Fitting a minibinder to a histone methyltransferase

An arginine reaches out from a strand of the target, its positive charge next to a patch of leucines. The protein is histone-lysine N-methyltransferase 2C-like isoform X1 from Ecdysozoa, possibly just one domain of it, and its partner here is a helical minibinder of 75 residues. All structures and outcomes below are computed predictions, not measurements.

Target sequence: MKQEWRNNVWLGRSQIQGLGLYAKKDIEKHTMIIEYTGLIIRNQIADRNERIYEQHNRGIYMFRLDDNRIIDATLQGGLARYINHSCDPNCFTDCVQIDRENKILIIASRKIQKGEELSYDYKFDVEDDQHKIPCLCGAANCRKWMN

Starting binder: QNYYDKLSKEDKEIFEELLFVMYQIKTLLEKGEKAEGYLEIFEAFIENFDIEKYVKAMTKEEYELFEEIKEILEQ

Predicted structure:
């Protein structure tokens, strides 16, 4: 009925890098577009998984939920993993709790016209070496640093 | 093989992502795990791209897996 990605987005060649998602129709500000899905894991497991993925030359798709937890979309993610970073994004992310599960929602930050590529700011406002943030987007030229 | 070499750099990247998705589906199903997220991605490749271009670039083994996954989606 609703909620299906087929009604809201389509997968195509990105104008930013690799693959991307595009708006299939006009999307109003603050509309929930798609969920960023994956396996919720703790930091220690994410570090181990990242090493394994690197050993196998596998793209890494991770999104930080909070200080202690990460969504690992590398092996069990969906279409939201293809949404690219932009310094001038049209979406933002919001972590909500539904039925004791944390979910990451991709939400329109402004009205999005049909045909626009979806993006959100991966940037986390951190500069020190101890606050480097791994890139969770999997962009081909990403060197693991969002900042 | 010849068709793979004729793909643009960008199309090669897309082809490699399609293969990755296909092998993730295979791995999850062999473990008895759900592959719903990757099946949706695979379906998006079929619906949103000129898939024939990438199918022509597949090896025999890759093509057999591609067809197997298509049959799963049709069930």
């Amino acid at each position: 009925m609703k909620q299906e990605w087929r009604n809201n987005v389509w997968l195509g060649r990105s104008q930013i890098q690799g693959l991307g998602l595009y708006a299939k129709k006009d999307i109003e500000k603050h509309t929930m577009i798609i969920e960023y899905t994956g396996l919720i894991i703790r930091n220690q497991i994410a570090d181990r998984n990242e090493r394994i993925y690197e050993q196998h030359n596998r793209g890494i798709y991770m999104f930080r939920l909070d200080d202690n937890r990460i969504i690992d979309a590398t092996l069990q993610g969906g279409l939201a993993r293809y949404i690219n970073h932009s310094c001038d994004p049209n979406c933002f992310t919001d972590c909500v709790q539904i039925d004791r599960e944390n979910k990451i929602l991709i939400i329109a930050s402004r009205k999005i016209q049909k045909g626009e590529e979806l993006s959100y700011d991966y940037k986390f406002d951190v500069e020190d070496d101890q606050h480097k943030i791994p890139c969770l987007c999997g962009a081909a030229n990403c060197r693991k640093w969002m900042n | 093989q010849n068709y793979y070499d004729k793909l643009s750099k960008e199309d090669k990247e897309i082809f490699e992502e399609l293969l990755f998705v296909m092998y993730q589906i295979k791995t999850l199903l062999e473990k008895g795990e759900k592959a719903e997220g990757y099946l949706e991605i695979f379906e998006a490749f079929i619906e949103n791209f000129d898939i024939e271009k990438y199918v022509k670039a597949m090896t025999k083994e890759e093509y057999e897996l591609f067809e197997e996954i298509k049959e799963i989606l049709e069930q």

The binder lays its second and third helices against the target, covering target L11, L19 and L79 with nonpolar side chains and meeting target R6, R13 and R81 with acidic ones. Each mutant is built from, and compared with, the best design so far, called the reference. Mutations are always in the binder.

What does F15H do, replacing a second-helix phenylalanine that has no lasting contact with the target? The mutant ranks about the same, so the starting design remains the reference. Histidine stays clear of the target too.

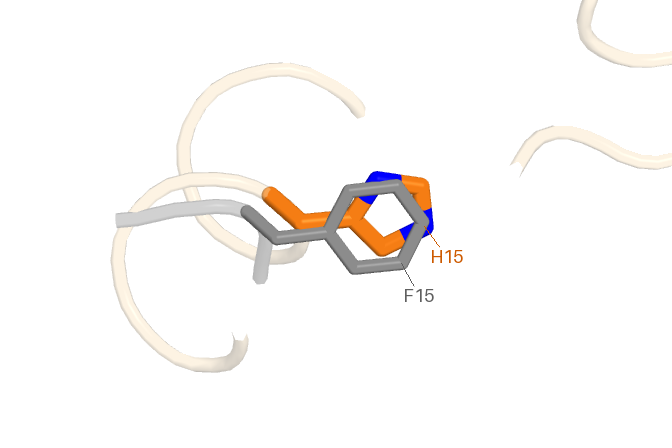
F15H, with no target residue near enough to draw; close-ups show the old side chain in gray, the new one in orange and target residues in blue. Throughout, dashed lines are the polar contacts of just the one model drawn; only those that persist from model to model count as bonds in the text.

How does E10D+K12A+A44E fare? Binder E10 forms a salt bridge with target R13, K12 is off the interface, and A44 nestles against target W5, L11 and L79. Computed binding goes down, and the mutations are dropped. The shorter D10 hardly reaches the arginine, while E44 gains a hydrogen bond to the target L11 backbone but puts a charge among nonpolar groups. Either could be costly, as could the loss of binder E47's salt bridge with target R6.

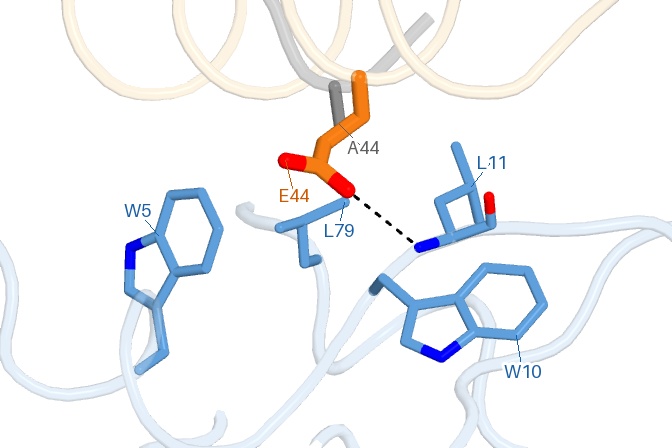
A44E beside target W5, W10, L11 and L79.

What about E17Y? This second-helix glutamate rests on target L19, hydrogen-bonds to target Y82 and pairs with target R81. The mutant ranks far worse and is discarded. It cannot be placed reliably on the target, plausibly because tyrosine removes the negative charge and needs more room.

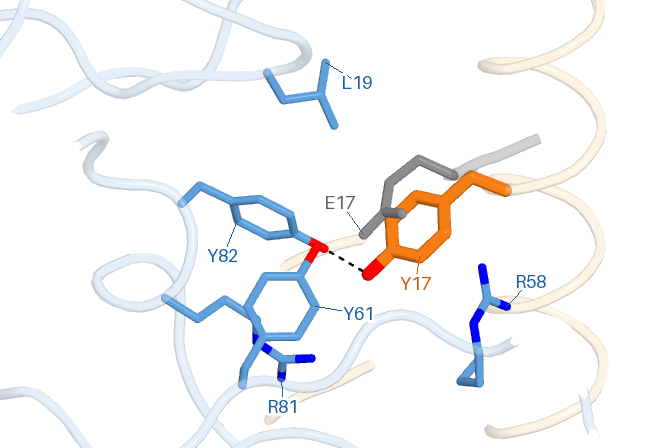
E17Y with target L19, R58, Y61, R81 and Y82.

What happens with E10Q+L28N+N48M? Binder E10 pairs with target R13, L28 grazes target Q76, and the loop residue N48 touches target W10 and hydrogen-bonds to the target L11 backbone. Predicted affinity is higher, and this becomes the reference. Q10 hydrogen-bonds to target R13 and the backbone of S14 and G18, while M48 lies across target L11, G12 and L19. N28 makes no stable contact. Backbone bonding and better leucine coverage may both help, although the mutations' shares cannot be separated.

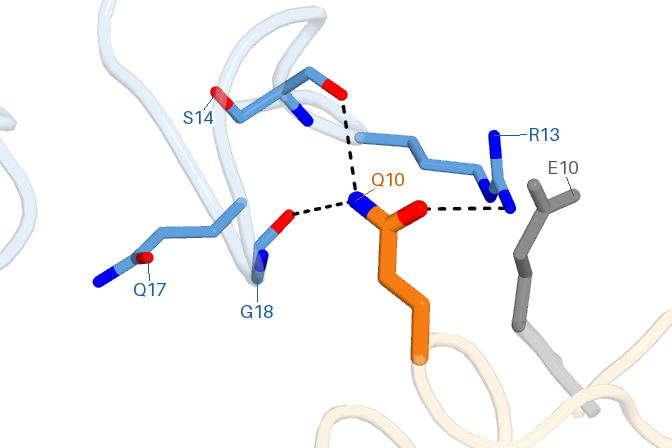
E10Q with target R13, S14, Q17 and G18.

Where does Q10N+E17P+F45Y land? It alters Q10's hydrogen-bonding amide, the glutamate now paired with target R58 and R81, and a third-helix phenylalanine resting on target L11 and L19. The calculation strongly disfavors it, and the reference stands. No dependable pose emerges. Proline is a natural suspect, since it removes the charge and tends to break helices, but the other mutations may contribute.

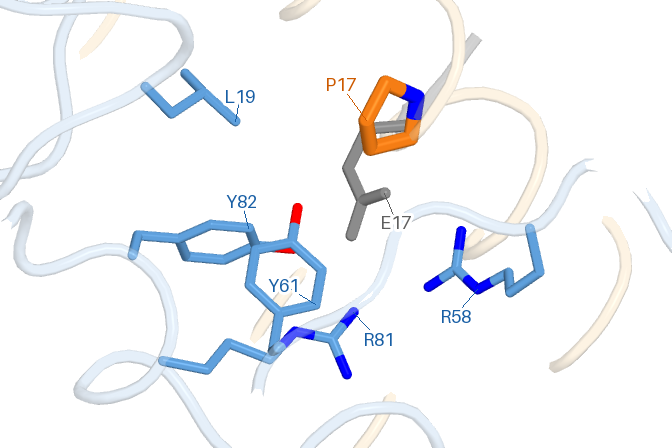
E17P, laid onto the earlier design's pose, with target L19, R58, R81 and Y82.

Does L19I matter? The binder's own L19 sits in the second helix without engaging the target. Computed binding is essentially unchanged, and leucine stays. Isoleucine finds no lasting contact either.

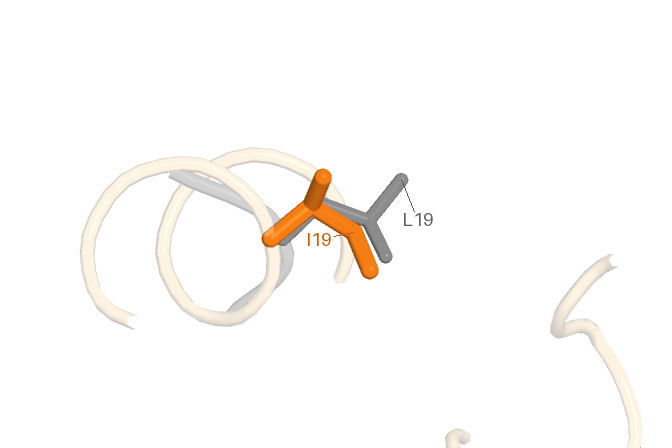
Binder L19I, with no target residue close enough to show.

What comes of Q10K+I14F+E43V? Binder Q10 bonds to target R13 and the nearby backbone, I14 fits against target R13, G18 and L19, and E43 pairs with target R6. The modelled interaction gets much weaker, so none is kept. Without a trustworthy pose, the causes are guesses: lysine brings a positive charge toward an arginine, phenylalanine may crowd its neighbors, and valine cannot form a salt bridge.

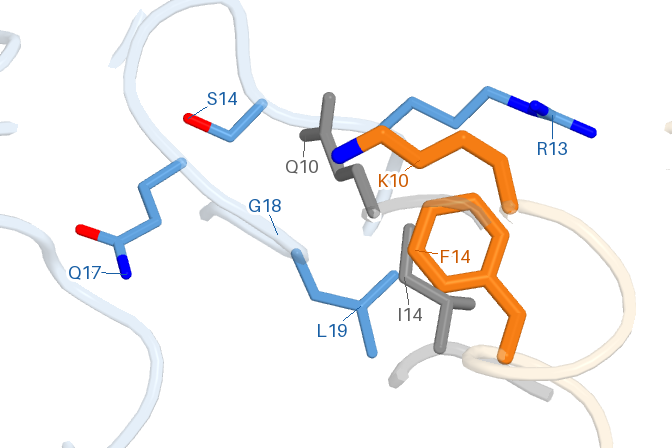
I14F and Q10K near target R13, S14, G18 and L19.

And I14A+E17Q+E43K? This changes the same isoleucine, along with the glutamates facing target R58 and R81 (binder E17) and target R6 (binder E43). Predicted affinity is far lower, and the mutant is set aside. Its position on the target is uncertain. Lost nonpolar packing and a poorer charge match to the arginines are both reasonable explanations.

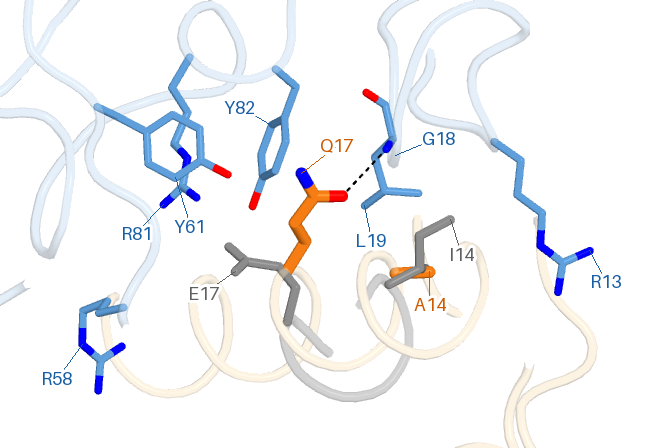
E17Q and I14A with target R13, L19, R58, R81 and Y82.

What is the effect of I69A, which trims a fifth-helix residue outside the interface? The ranking hardly moves, and the reference is retained. Alanine also has no regular partner on the target, though this result says little about the stability of the binder's fold.

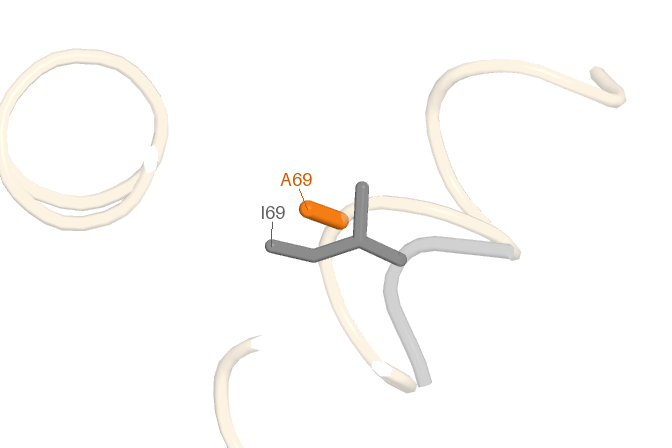
I69A, with no target residue in drawing range.

How about I14W+E40W+F45L? Binder I14 and F45 both touch target L19, with F45 also on target L11, while E40 only brushes target W5 and R6. This mutant ranks far worse and goes no further. The model cannot settle on a pose. The tryptophans may be too bulky, and leucine may fill the phenylalanine's space poorly.

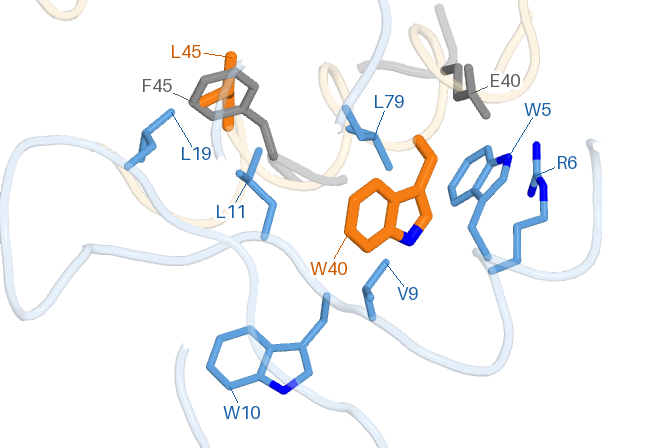
E40W and F45L with target W5, R6, L11, L19 and L79.

What does Y38N change? In the reference, this third-helix tyrosine hydrogen-bonds to the backbone of target L75. Computed binding goes up, and the mutant becomes the reference. Asparagine bonds to the same residue's backbone, while binder I41 gains contact with target R81 and binder E43 with target W5. Perhaps the smaller side chain lets the helix settle more snugly.

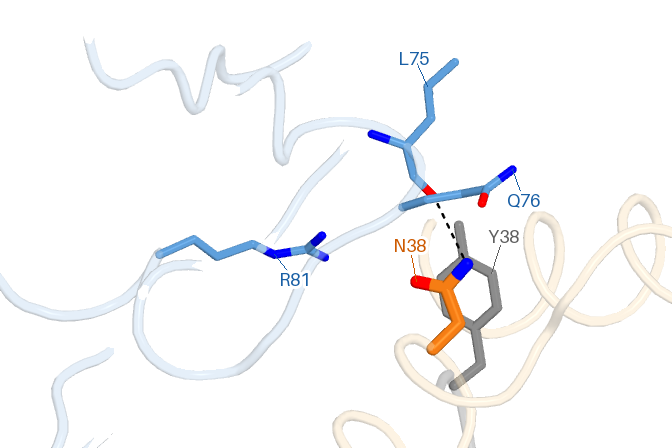
Y38N beside target L75, Q76 and R81.

How does S8E+F20Y+A44D compare? The binder's loop residue S8 skims target R13, F20 leans on target R58 and L75, and A44 sits against target W5, L11 and L79. It is heavily disfavored by the calculation and is not carried forward. E8 gains a salt bridge with target R13, but Y20 loses target L75, D44 loses target W5, and binder M48 slips off target L11 and G12. As with A44E, an acid in the nonpolar patch is a likely burden, though neither was tested alone.

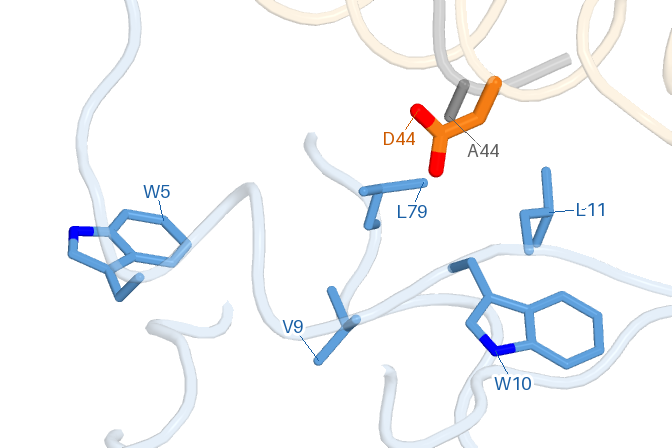
A44D with target W5, V9, W10, L11 and L79.

What follows from V21Y+E33H+I41W? Binder V21 lightly touches target R81 and Y82, E33 just reaches target Q76, and I41 is tucked against target G78, L79, R81 and Y82. Computed binding drops sharply, leaving the reference in place. There is no reliable pose to inspect, but large rings at positions 21 and 41 may compete for the same limited space.

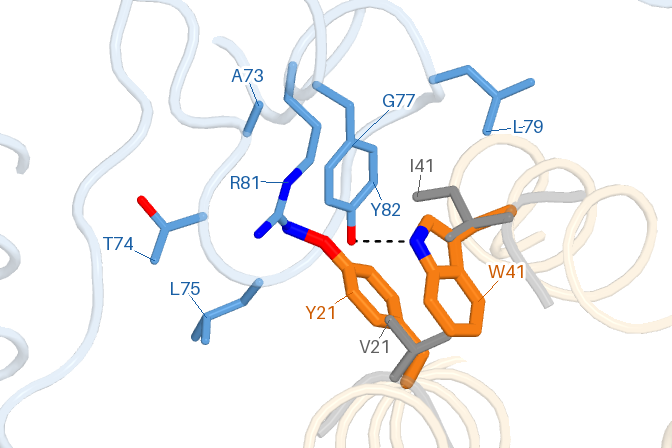
I41W and V21Y near target L75, L79, R81 and Y82.

What does Q10N do alone? The glutamine hydrogen-bonds to target R13 and the backbone of S14 and G18. The modelled interaction gets weaker, so glutamine stays. N10 loses those bonds and only grazes the arginine, and binder I14 loses contact with target G18. Asparagine carries the same amide on a chain one carbon shorter, which suggests that reach matters here.

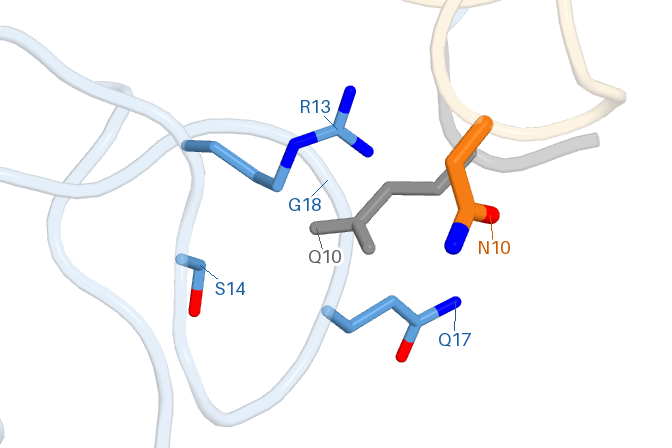
Q10N with target R13, S14, Q17 and G18.

What if that mutation has company, in Q10N+K34L+M48Y? Besides the glutamine, this replaces a loop lysine at the edge of target Q76 and the methionine covering target L11, G12 and L19. The mutant ranks worse and is dropped. N10 touches target R13 without hydrogen bonding, and L34 makes a backbone hydrogen bond with target Q76. Y48 leaves the leucines to touch target W10 and bond to target K24. These gains apparently fail to offset the losses, which include binder D11's salt bridge with target R13.

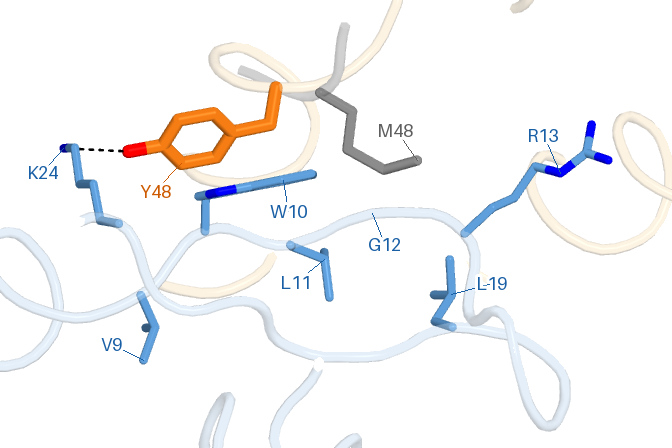
M48Y with target W10, L11, G12, L19 and K24.

How does E16K+Q24D+D50E turn out? Binder E16 and D50 have no consistent target contact, and Q24 only brushes target L75. The modelled interaction gets stronger, making this the reference. D24 forms a salt bridge with target R58, E50 rests against target R13, and K16 stays off the interface. Binder E17 also gains a hydrogen bond to target Y61, and binder E33 one to target Q76. The new charge pair is an appealing explanation, but no mutant isolates it.

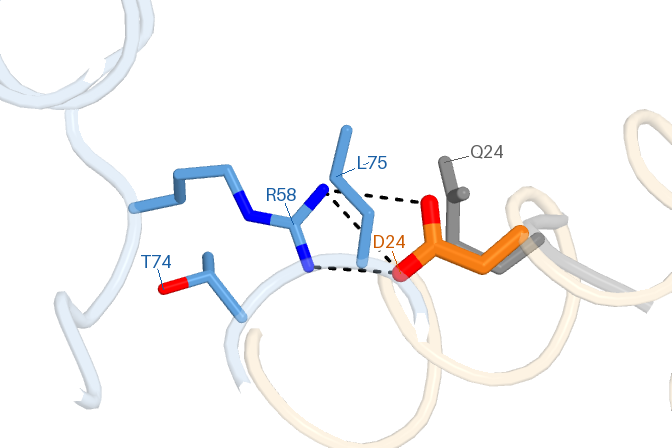
Q24D with target R58, T74 and L75.

What does K34N+A35P+E36K do at the start of the third helix? Binder K34 skims target Q76, A35 has no steady partner, and E36 forms a salt bridge with target K2. Predicted affinity is about the same, and the reference holds. N34 and P35 are as detached as their predecessors, while K36 loses the salt bridge and just grazes target Q3. That peripheral charge pair seems to count for little.

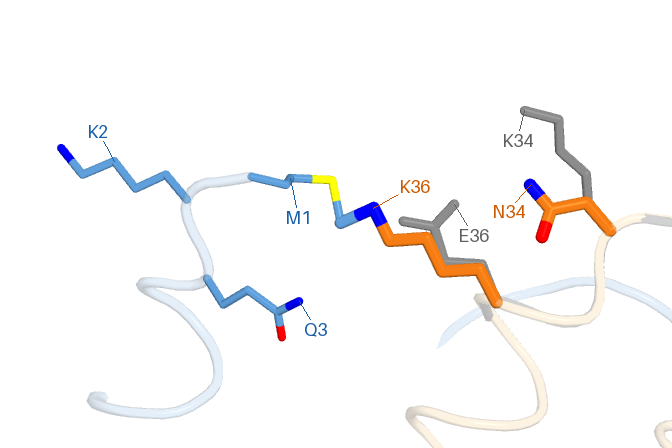
E36K and K34N near target M1, K2 and Q3.

The best design overall carries E10Q+E16K+Q24D+L28N+Y38N+N48M+D50E and ranks far better than the start, with a confidently predicted interface.

Final binder: QNYYDKLSKQDKEIFKELLFVMYDIKTNLEKGEKAEGNLEIFEAFIEMFEIEKYVKAMTKEEYELFEEIKEILEQ

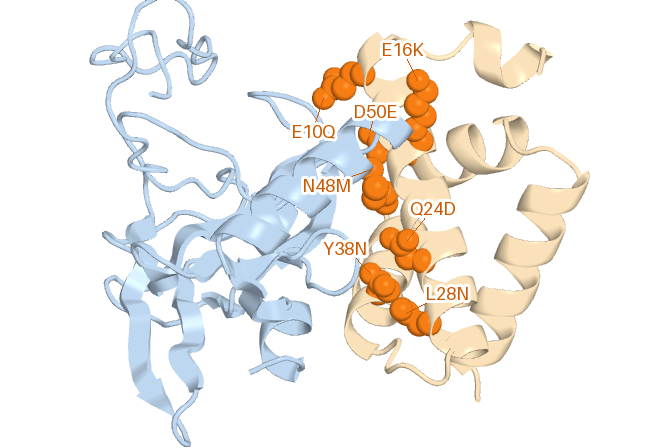
The final complex, with the target in pale blue, the binder in pale orange and side chains that differ from the start as orange spheres.

For this target, the predictions favor a closely fitted nonpolar center. Binder I14, F45 and M48 cover the region around target L11 and L19, I41 sits against target L79 and Y82, and a small A44 fits beside target W5. Mutants with aromatic rings at 14 or 41, alanine at 14, acids at 44 or replacements for F45 are all disfavored, though always alongside other mutations.

Around that center, the predictions favor acids facing the target's arginines: binder D11 at target R13, E17 at R81, D24 at R58, and E43 and E47 at R6. The clearest evidence comes from single mutations, which favor glutamate over tyrosine at binder position 17, glutamine over the shorter asparagine at 10, and a compact asparagine over tyrosine at 38. Positions 15, 19, 34 to 36 and 69 tolerate the changes tried. For higher predicted affinity, give polar side chains enough reach to meet the target's backbone, keep positive charges away from its arginines, and avoid crowding or charging the nonpolar center.